Target, a CSL zinc finger from the Terrabacteria group: MRTQRVYSSQEYHSGYGAGDGDTERYEYLCPCGNGRVIEEHDNIPGFREHDVWLQCPECSKKYRLDASGSVRNWQLVKLSHKIN

Starting minibinder, 92 residues: QSSLERLFDRQITKLKEKLESASNEPMESARGRQAKAALMQHYQQFIALYQRRRDRVARGEVDKRQERQYIRQFAATTATAKRLEREFARYR

The two are predicted to dock like this:
Amino acid sequence: MRTQRVYSSQEYHSGYGAGDGDTERYEYLCPCGNGRVIEEHDNIPGFREHDVWLQCPECSKKYRLDASGSVRNWQLVKLSHKIN
Amino acid sequence: QSSLERLFDRQITKLKEKLESASNEPMESARGRQAKAALMQHYQQFIALYQRRRDRVARGEVDKRQERQYIRQFAATTATAKRLEREFARYR
């Protein structure tokens, strides 16, 4: 499941000889609407990090993030049993 | 404050939020409590690592050998965080 995106930003990093890059940030509603899914991409030479996480205590009890394919194509998946 | 300092500050804030979220998750089994403790301890160590990296950047301490070592260490530390996050999720 994908949710509605409600925020996007791009911050440029003008490095002092390390090279230029940016950070992309996207925020999406969590399923209950009281929190967010946060997606971040650091596209900086020497510091390339990609991450997505669920920022909602209540939805974290019901959902997990599946980013096994890629962080950009994350899916919320309902928790069923702790054994998979 | 440089853009790299802001980048590391953002990562520290993210880890502090993840640490707080994990700390608020009650666990019923001994294996679950062990997984939670390991994850929380790792987040605390990762925060400290980012804080040290940030301070070095703020002081203008740039060294190619240290840079390569940090890149390797951060990759391993991120991989460990992802593994511990998966283990923690199994006991929820």
């Amino acid at each position: 499941m994908r949710t509605q995106r409600v925020y996007s930003s791009q911050e440029y990093h003008s490095g002092y000889g390390a090279g230029d890059g940016d950070t992309e940030r996207y925020e999406y509603l969590c399923p209950c609407g009281n929190g967010r899914v946060i997606e971040e991409h650091d596209n900086i030479p020497g510091f390339r990090e990609h991450d997505v996480w669920l920022q909602c205590p209540e939805c974290s009890k019901k959902y997990r993030l599946d980013a096994s394919g890629s962080v950009r194509n994350w899916q919320l998946v309902k928790l069923s049993h702790k054994i998979n | 404050q440089s853009s790299l300092e802001r980048l590391f500050d953002r990562q520290i804030t993210k880890l502090k939020e993840k640490l707080e979220s994990a700390s608020n998750e009650p666990m019923e089994s001994a294996r679950g409590r062990q997984a939670k403790a390991a994850l929380m301890q790792h987040y605390q160590q990762f925060i400290a690592l980012y804080q040290r990296r940030r301070d070095r950047v703020a002081r203008g301490e740039v060294d190619k050998r240290q840079e390569r070592q940090y890149i390797r260490q951060f990759a391993a530390t991120t991989a460990t965080a992802k593994r511990l996050e998966r283990e923690f999720a199994r006991y929820r």

The site ran across the target's strands and neighbouring loops. It combined a hydrophobic patch (Y16, I44, F47) with acidic residues (E11, E40, D42, D51) and the ring of W53. The binder met it mainly through helix 1. All structures and binding effects here were computed, not measured in a lab.

The first candidate was L7V. Predicted verdict: a gain. In helix 1, leucine had rested against the target's I44 and F47, and valine kept both while adding H13. The shorter, branched side chain may have fitted this pose better, and the candidate became the working design.

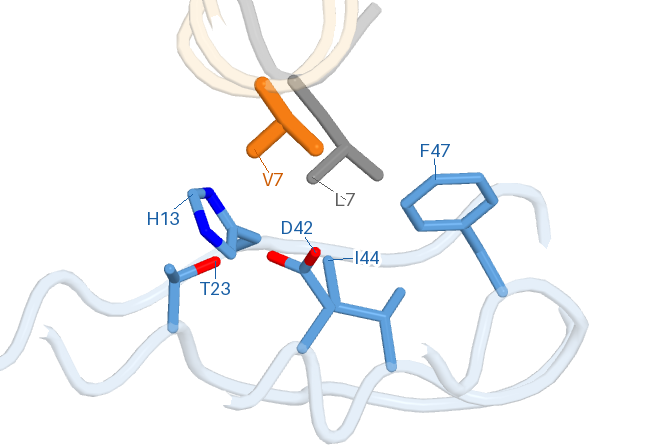
L7V near target H13, T23, D42, I44 and F47, with the old side chain gray, the new one orange and target residues blue. Throughout, dashed lines are the polar contacts of just the one model drawn; only those that persist from model to model count as bonds in the text.

For binding to the target, K14V was predicted to be detrimental. This helix 1 lysine had paired with the target's D51 and lain against W53. Valine has neither the charge nor the reach for that, which probably explains why the candidate could not be placed reliably.

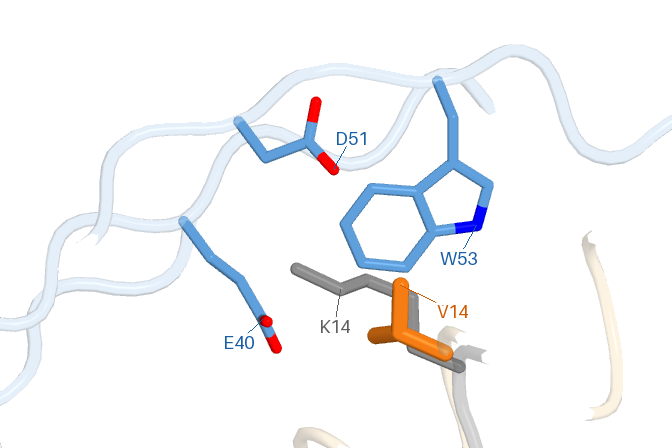
K14V laid onto the earlier pose, with target E40, D51 and W53.

For F8M, predicted binding was lower. F8, also in helix 1, had leaned on the target's F47, and with methionine the binding mode became uncertain. A flexible chain may have been a poor substitute for a flat ring.

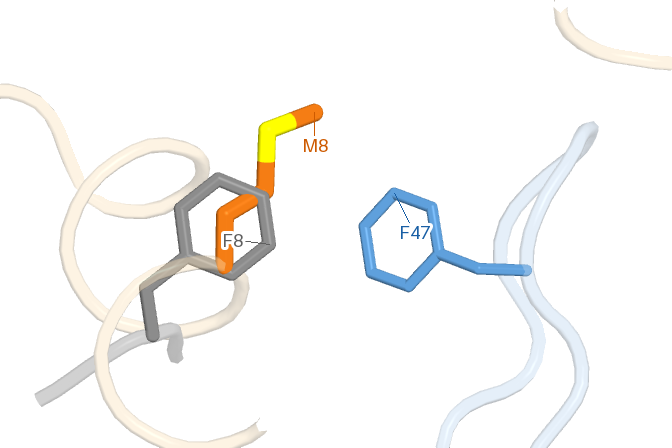
F8M beside target F47.

Next came E17I, I71L and F74R together. Computed verdict: a loss, with no dependable pose. E17 in helix 1 had hydrogen-bonded to the target's Q55, while I71 and F74 in helix 3 had covered its G46 and F47. A charge beside F47 was plausibly costly, but no single replacement could be blamed.

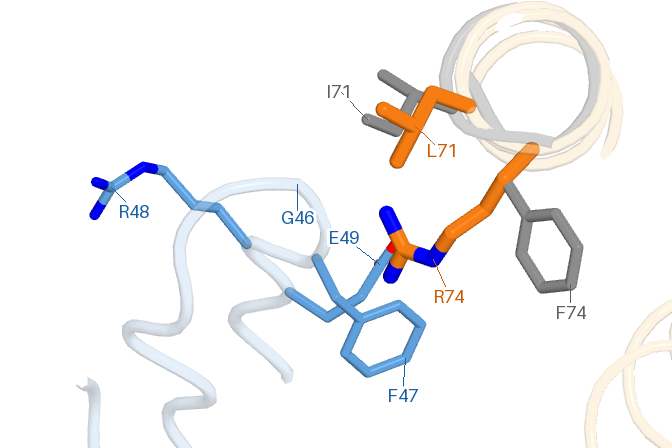
F74R and I71L laid onto the earlier pose, with target G46, F47, R48 and E49.

L4S was predicted to be strongly detrimental. Near the start of helix 1, leucine had sat against the target's loop residue Y16, and the serine candidate found no convincing fit. A small polar group likely offered that ring too little surface.

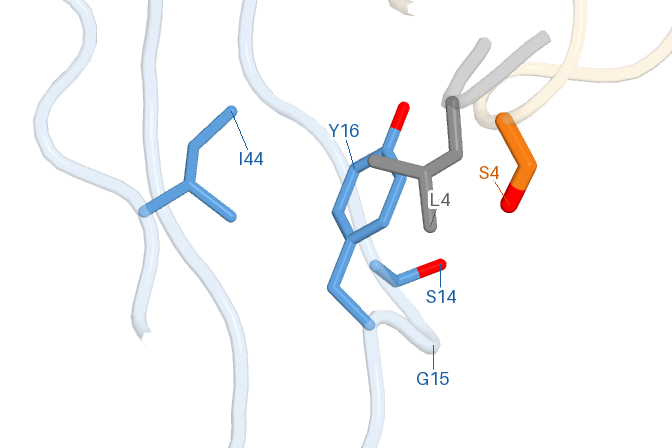
L4S with target S14, G15, Y16 and I44.

For R10N, modelled binding was far lower. The arginine had reached from helix 1 to form a salt bridge with the target's D42. Asparagine, short and neutral, left the pose unresolved, suggesting that this acidic area needed a long, positive partner.

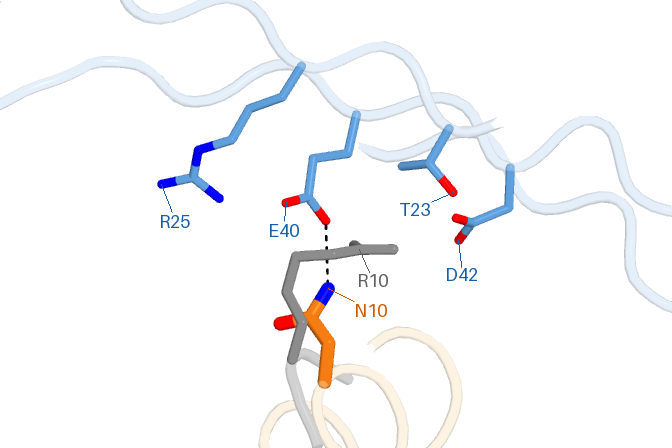
R10N with target T23, R25, E40 and D42.

Y50E followed, in helix 2. Predicted verdict: a gain, and it joined the working design. Tyrosine had pressed on the target's F47, which glutamate only grazed. Elsewhere, binder L4 reached F47, R10 hydrogen-bonded to target T23, and K14 paired with target E49, which lost its bond to binder T78. Any benefit therefore seemed indirect, coming from how helix 1 settled.

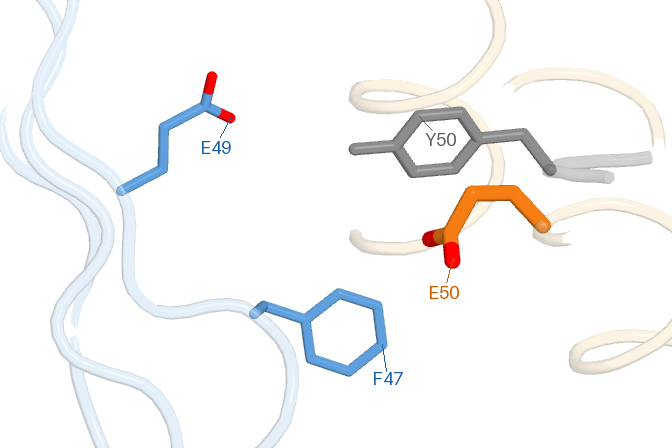
Y50E with target F47 and E49.

For binding, F74I was computed to be strongly detrimental. The phenylalanine had covered the target's G46 and F47, and isoleucine gave no trustworthy pose. This version of the interface apparently depended on the broad ring.

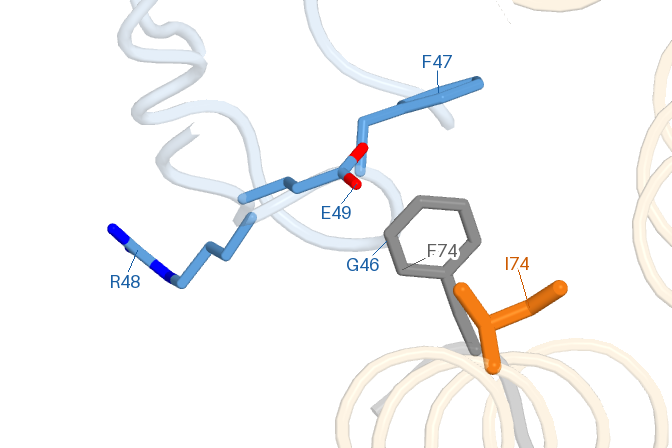
F74I laid onto the earlier pose, with target G46, F47, R48 and E49.

For R92L, expected binding was much lower. The binder's terminal arginine had hydrogen-bonded to the backbone of target S60, whereas leucine merely brushed target K82. Binder K14 also lost its bridge to E49, and binder E67 moved from the target's G17 to Y16. The terminus may have needed a polar side chain.

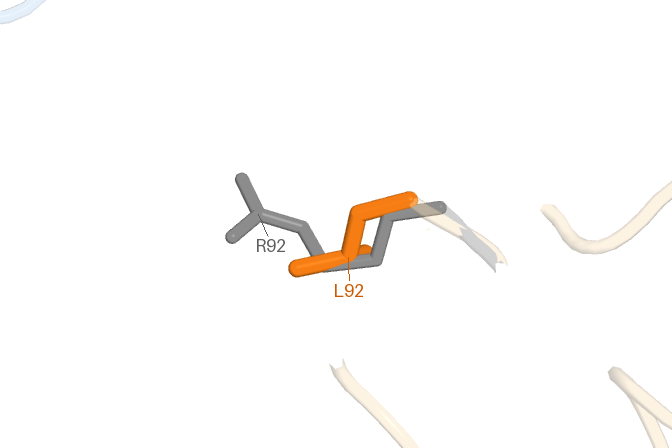
R92L with the old binder laid onto the new pose and no target residue close enough to draw.

The next candidate combined E17A, E20L and R92Q. Predicted verdict: a large gain, and all three were carried forward. A17 rested on the target's Q55 in place of the old hydrogen bond. L20 met the target's P57, giving helix 1 a hydrophobic contact where glutamate had had no steady partner. Position 92 traded the S60 backbone for a hydrogen bond to target R64, a neighbour that arginine would tend to repel. The pose shifted too, with R10 taking over from binder R6 as the partner of target E11. The replacements' separate contributions remained unknown.

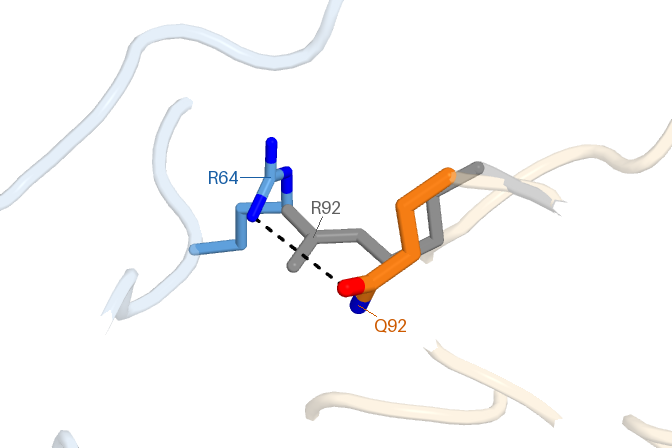
R92Q with target R64, the old binder laid onto the new pose.

K18N was predicted to be detrimental. Like K14, this helix 1 lysine had bridged to the target's D51 and lain along W53. Asparagine lost the bridge and hardly reached the ring, so both charge and length probably mattered.

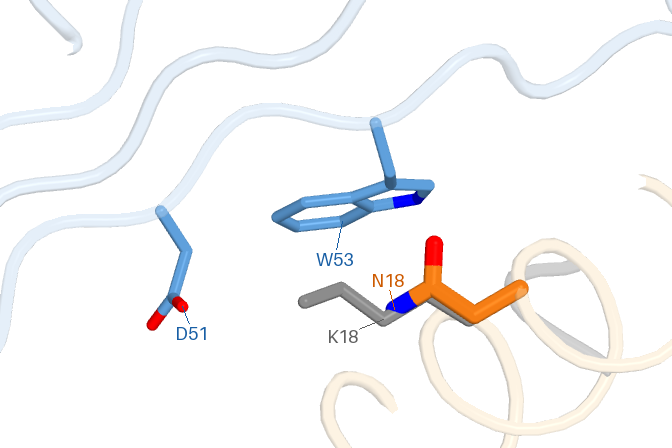
K18N with target D51 and W53.

For F74I, tried again on the newer working design, predicted binding was about steady, and it was not kept. Phenylalanine had touched the target's Y16 and F47, and isoleucine retained F47. The shifted pose may have made the ring dispensable, a reminder that a replacement's cost can depend on its background.

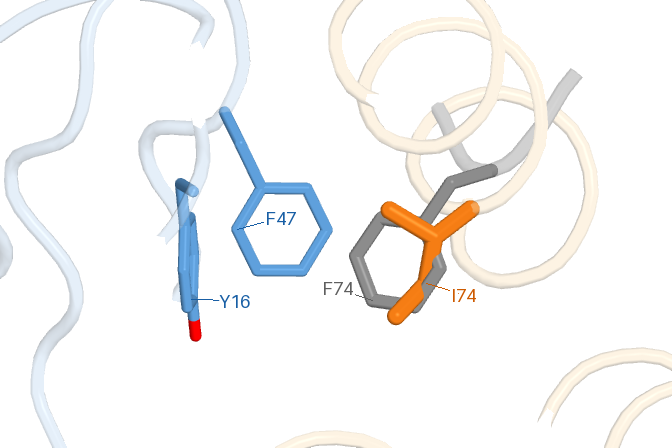
F74I with target Y16 and F47.

Then came L4H. Computed verdict: roughly neutral, so leucine stayed. By now L4 lay against the target's G17, and histidine met Y16 instead. Taken with L4S, this hinted that bulk mattered more than strict hydrophobicity, although the backgrounds differed.

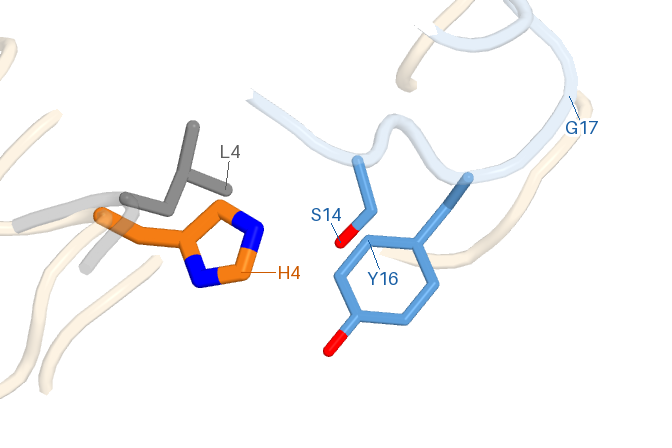
L4H with target S14, Y16 and G17.

Together, V7L, F46A and F74I were predicted to be beneficial, and they entered the working design. V7 had touched the target's H13 and Y16, while the restored leucine spanned Y16, I44 and F47. I74 again held F47, and binder position 46, in helix 2, had no steady target contact before or after. Binder S3 gained hydrogen bonds to target S14 and Y16. R10 lost its bridge to E11 but also left the like charge of target R25. Since F74I alone had just been neutral, the gain presumably involved one or both of the other replacements.

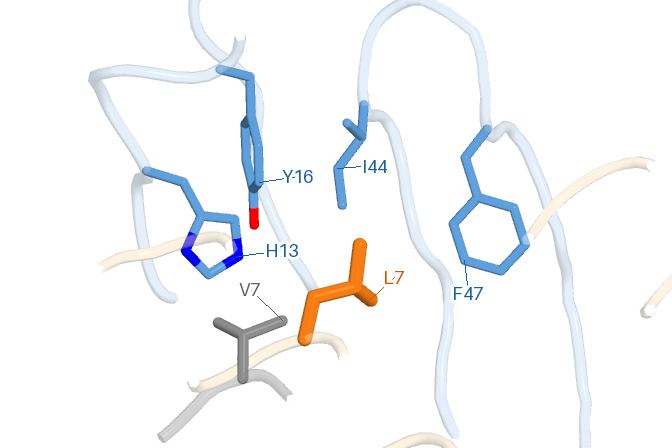
V7L with target H13, Y16, I44 and F47.

For S21Q, E28D and I74M, modelled binding was about unchanged, and none was kept. S21 in helix 1 had only skimmed the target, whereas glutamine hydrogen-bonded to its backbone at S60 and Y63. Binder loop residue 28 moved from target I83 to K82, and M74 stayed on F47. Losses elsewhere, including the bond from S3 to target S14, may have offset the new bonds.

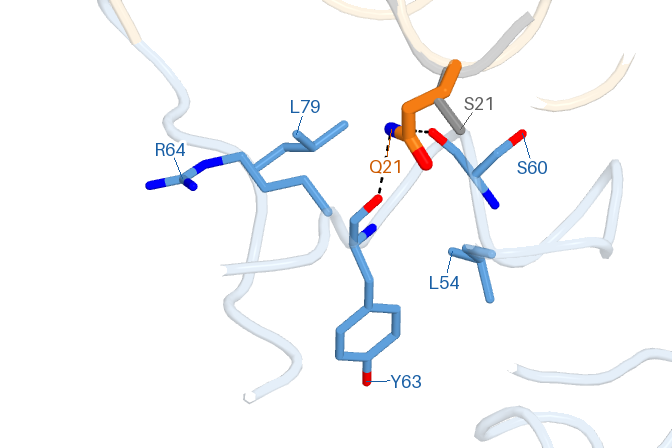
S21Q with target L54, S60, Y63, R64 and L79.

Another candidate carried N24Y, in helix 1. Predicted verdict: about neutral, so asparagine remained. Tyrosine stayed against the target's S60 and K61 but gave up asparagine's hydrogen bonds to S60. New bonds from binder S21 to S60, and from binder R68 to the backbone of target G17, possibly compensated.

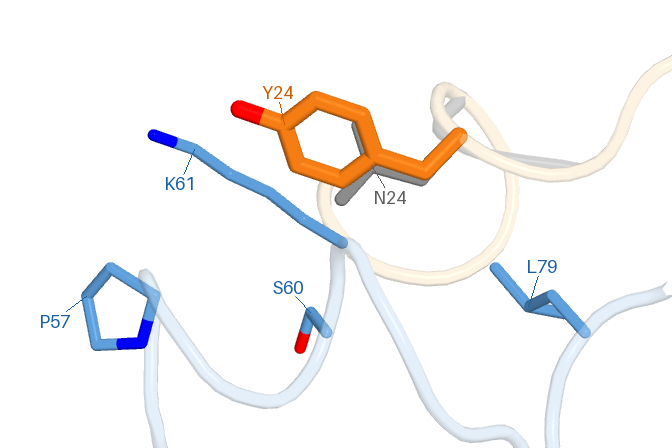
N24Y with target P57, S60, K61 and L79.

The best design overall, predicted to bind far better than the start, carried E17A, E20L, F46A, Y50E, F74I and R92Q, with position 7 back at leucine: QSSLERLFDRQITKLKAKLLSASNEPMESARGRQAKAALMQHYQQAIALEQRRRDRVARGEVDKRQERQYIRQIAATTATAKRLEREFARYQ

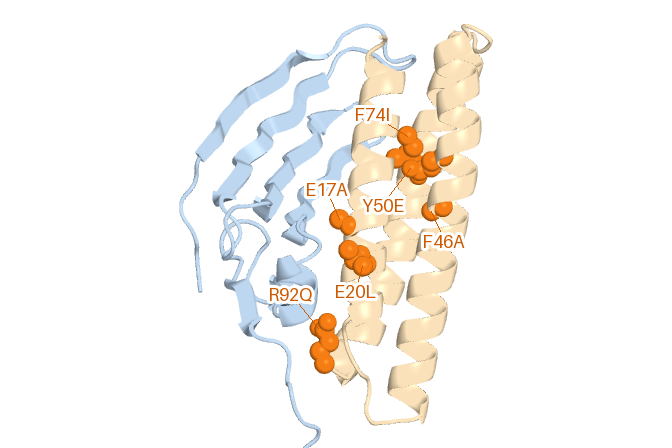
The final complex, with the target pale blue, the binder pale orange and side chains that differ from the start as orange spheres.

The predictions favored a binder whose helix 1 carried long, positive side chains: R10 facing the target's E40 and D42, and K14 and K18 pairing with its D51 while lying on W53. The target's Y16, I44 and F47 patch suited a bulky residue at binder position 4 and an aliphatic one at 7, with phenylalanine preferred over methionine at 8. Glutamate did better than tyrosine at 50. At the other end of the site, a small residue at 17, a hydrophobic one at 20 and a neutral polar one at 92 were favored as a set.

The models argued against short, uncharged side chains at 10, 14 or 18, serine at 4 and leucine at 92. They favored keeping position 74 hydrophobic against the target's F47, and tolerated losing its ring only once the replacements at 17, 20 and 92 were in place.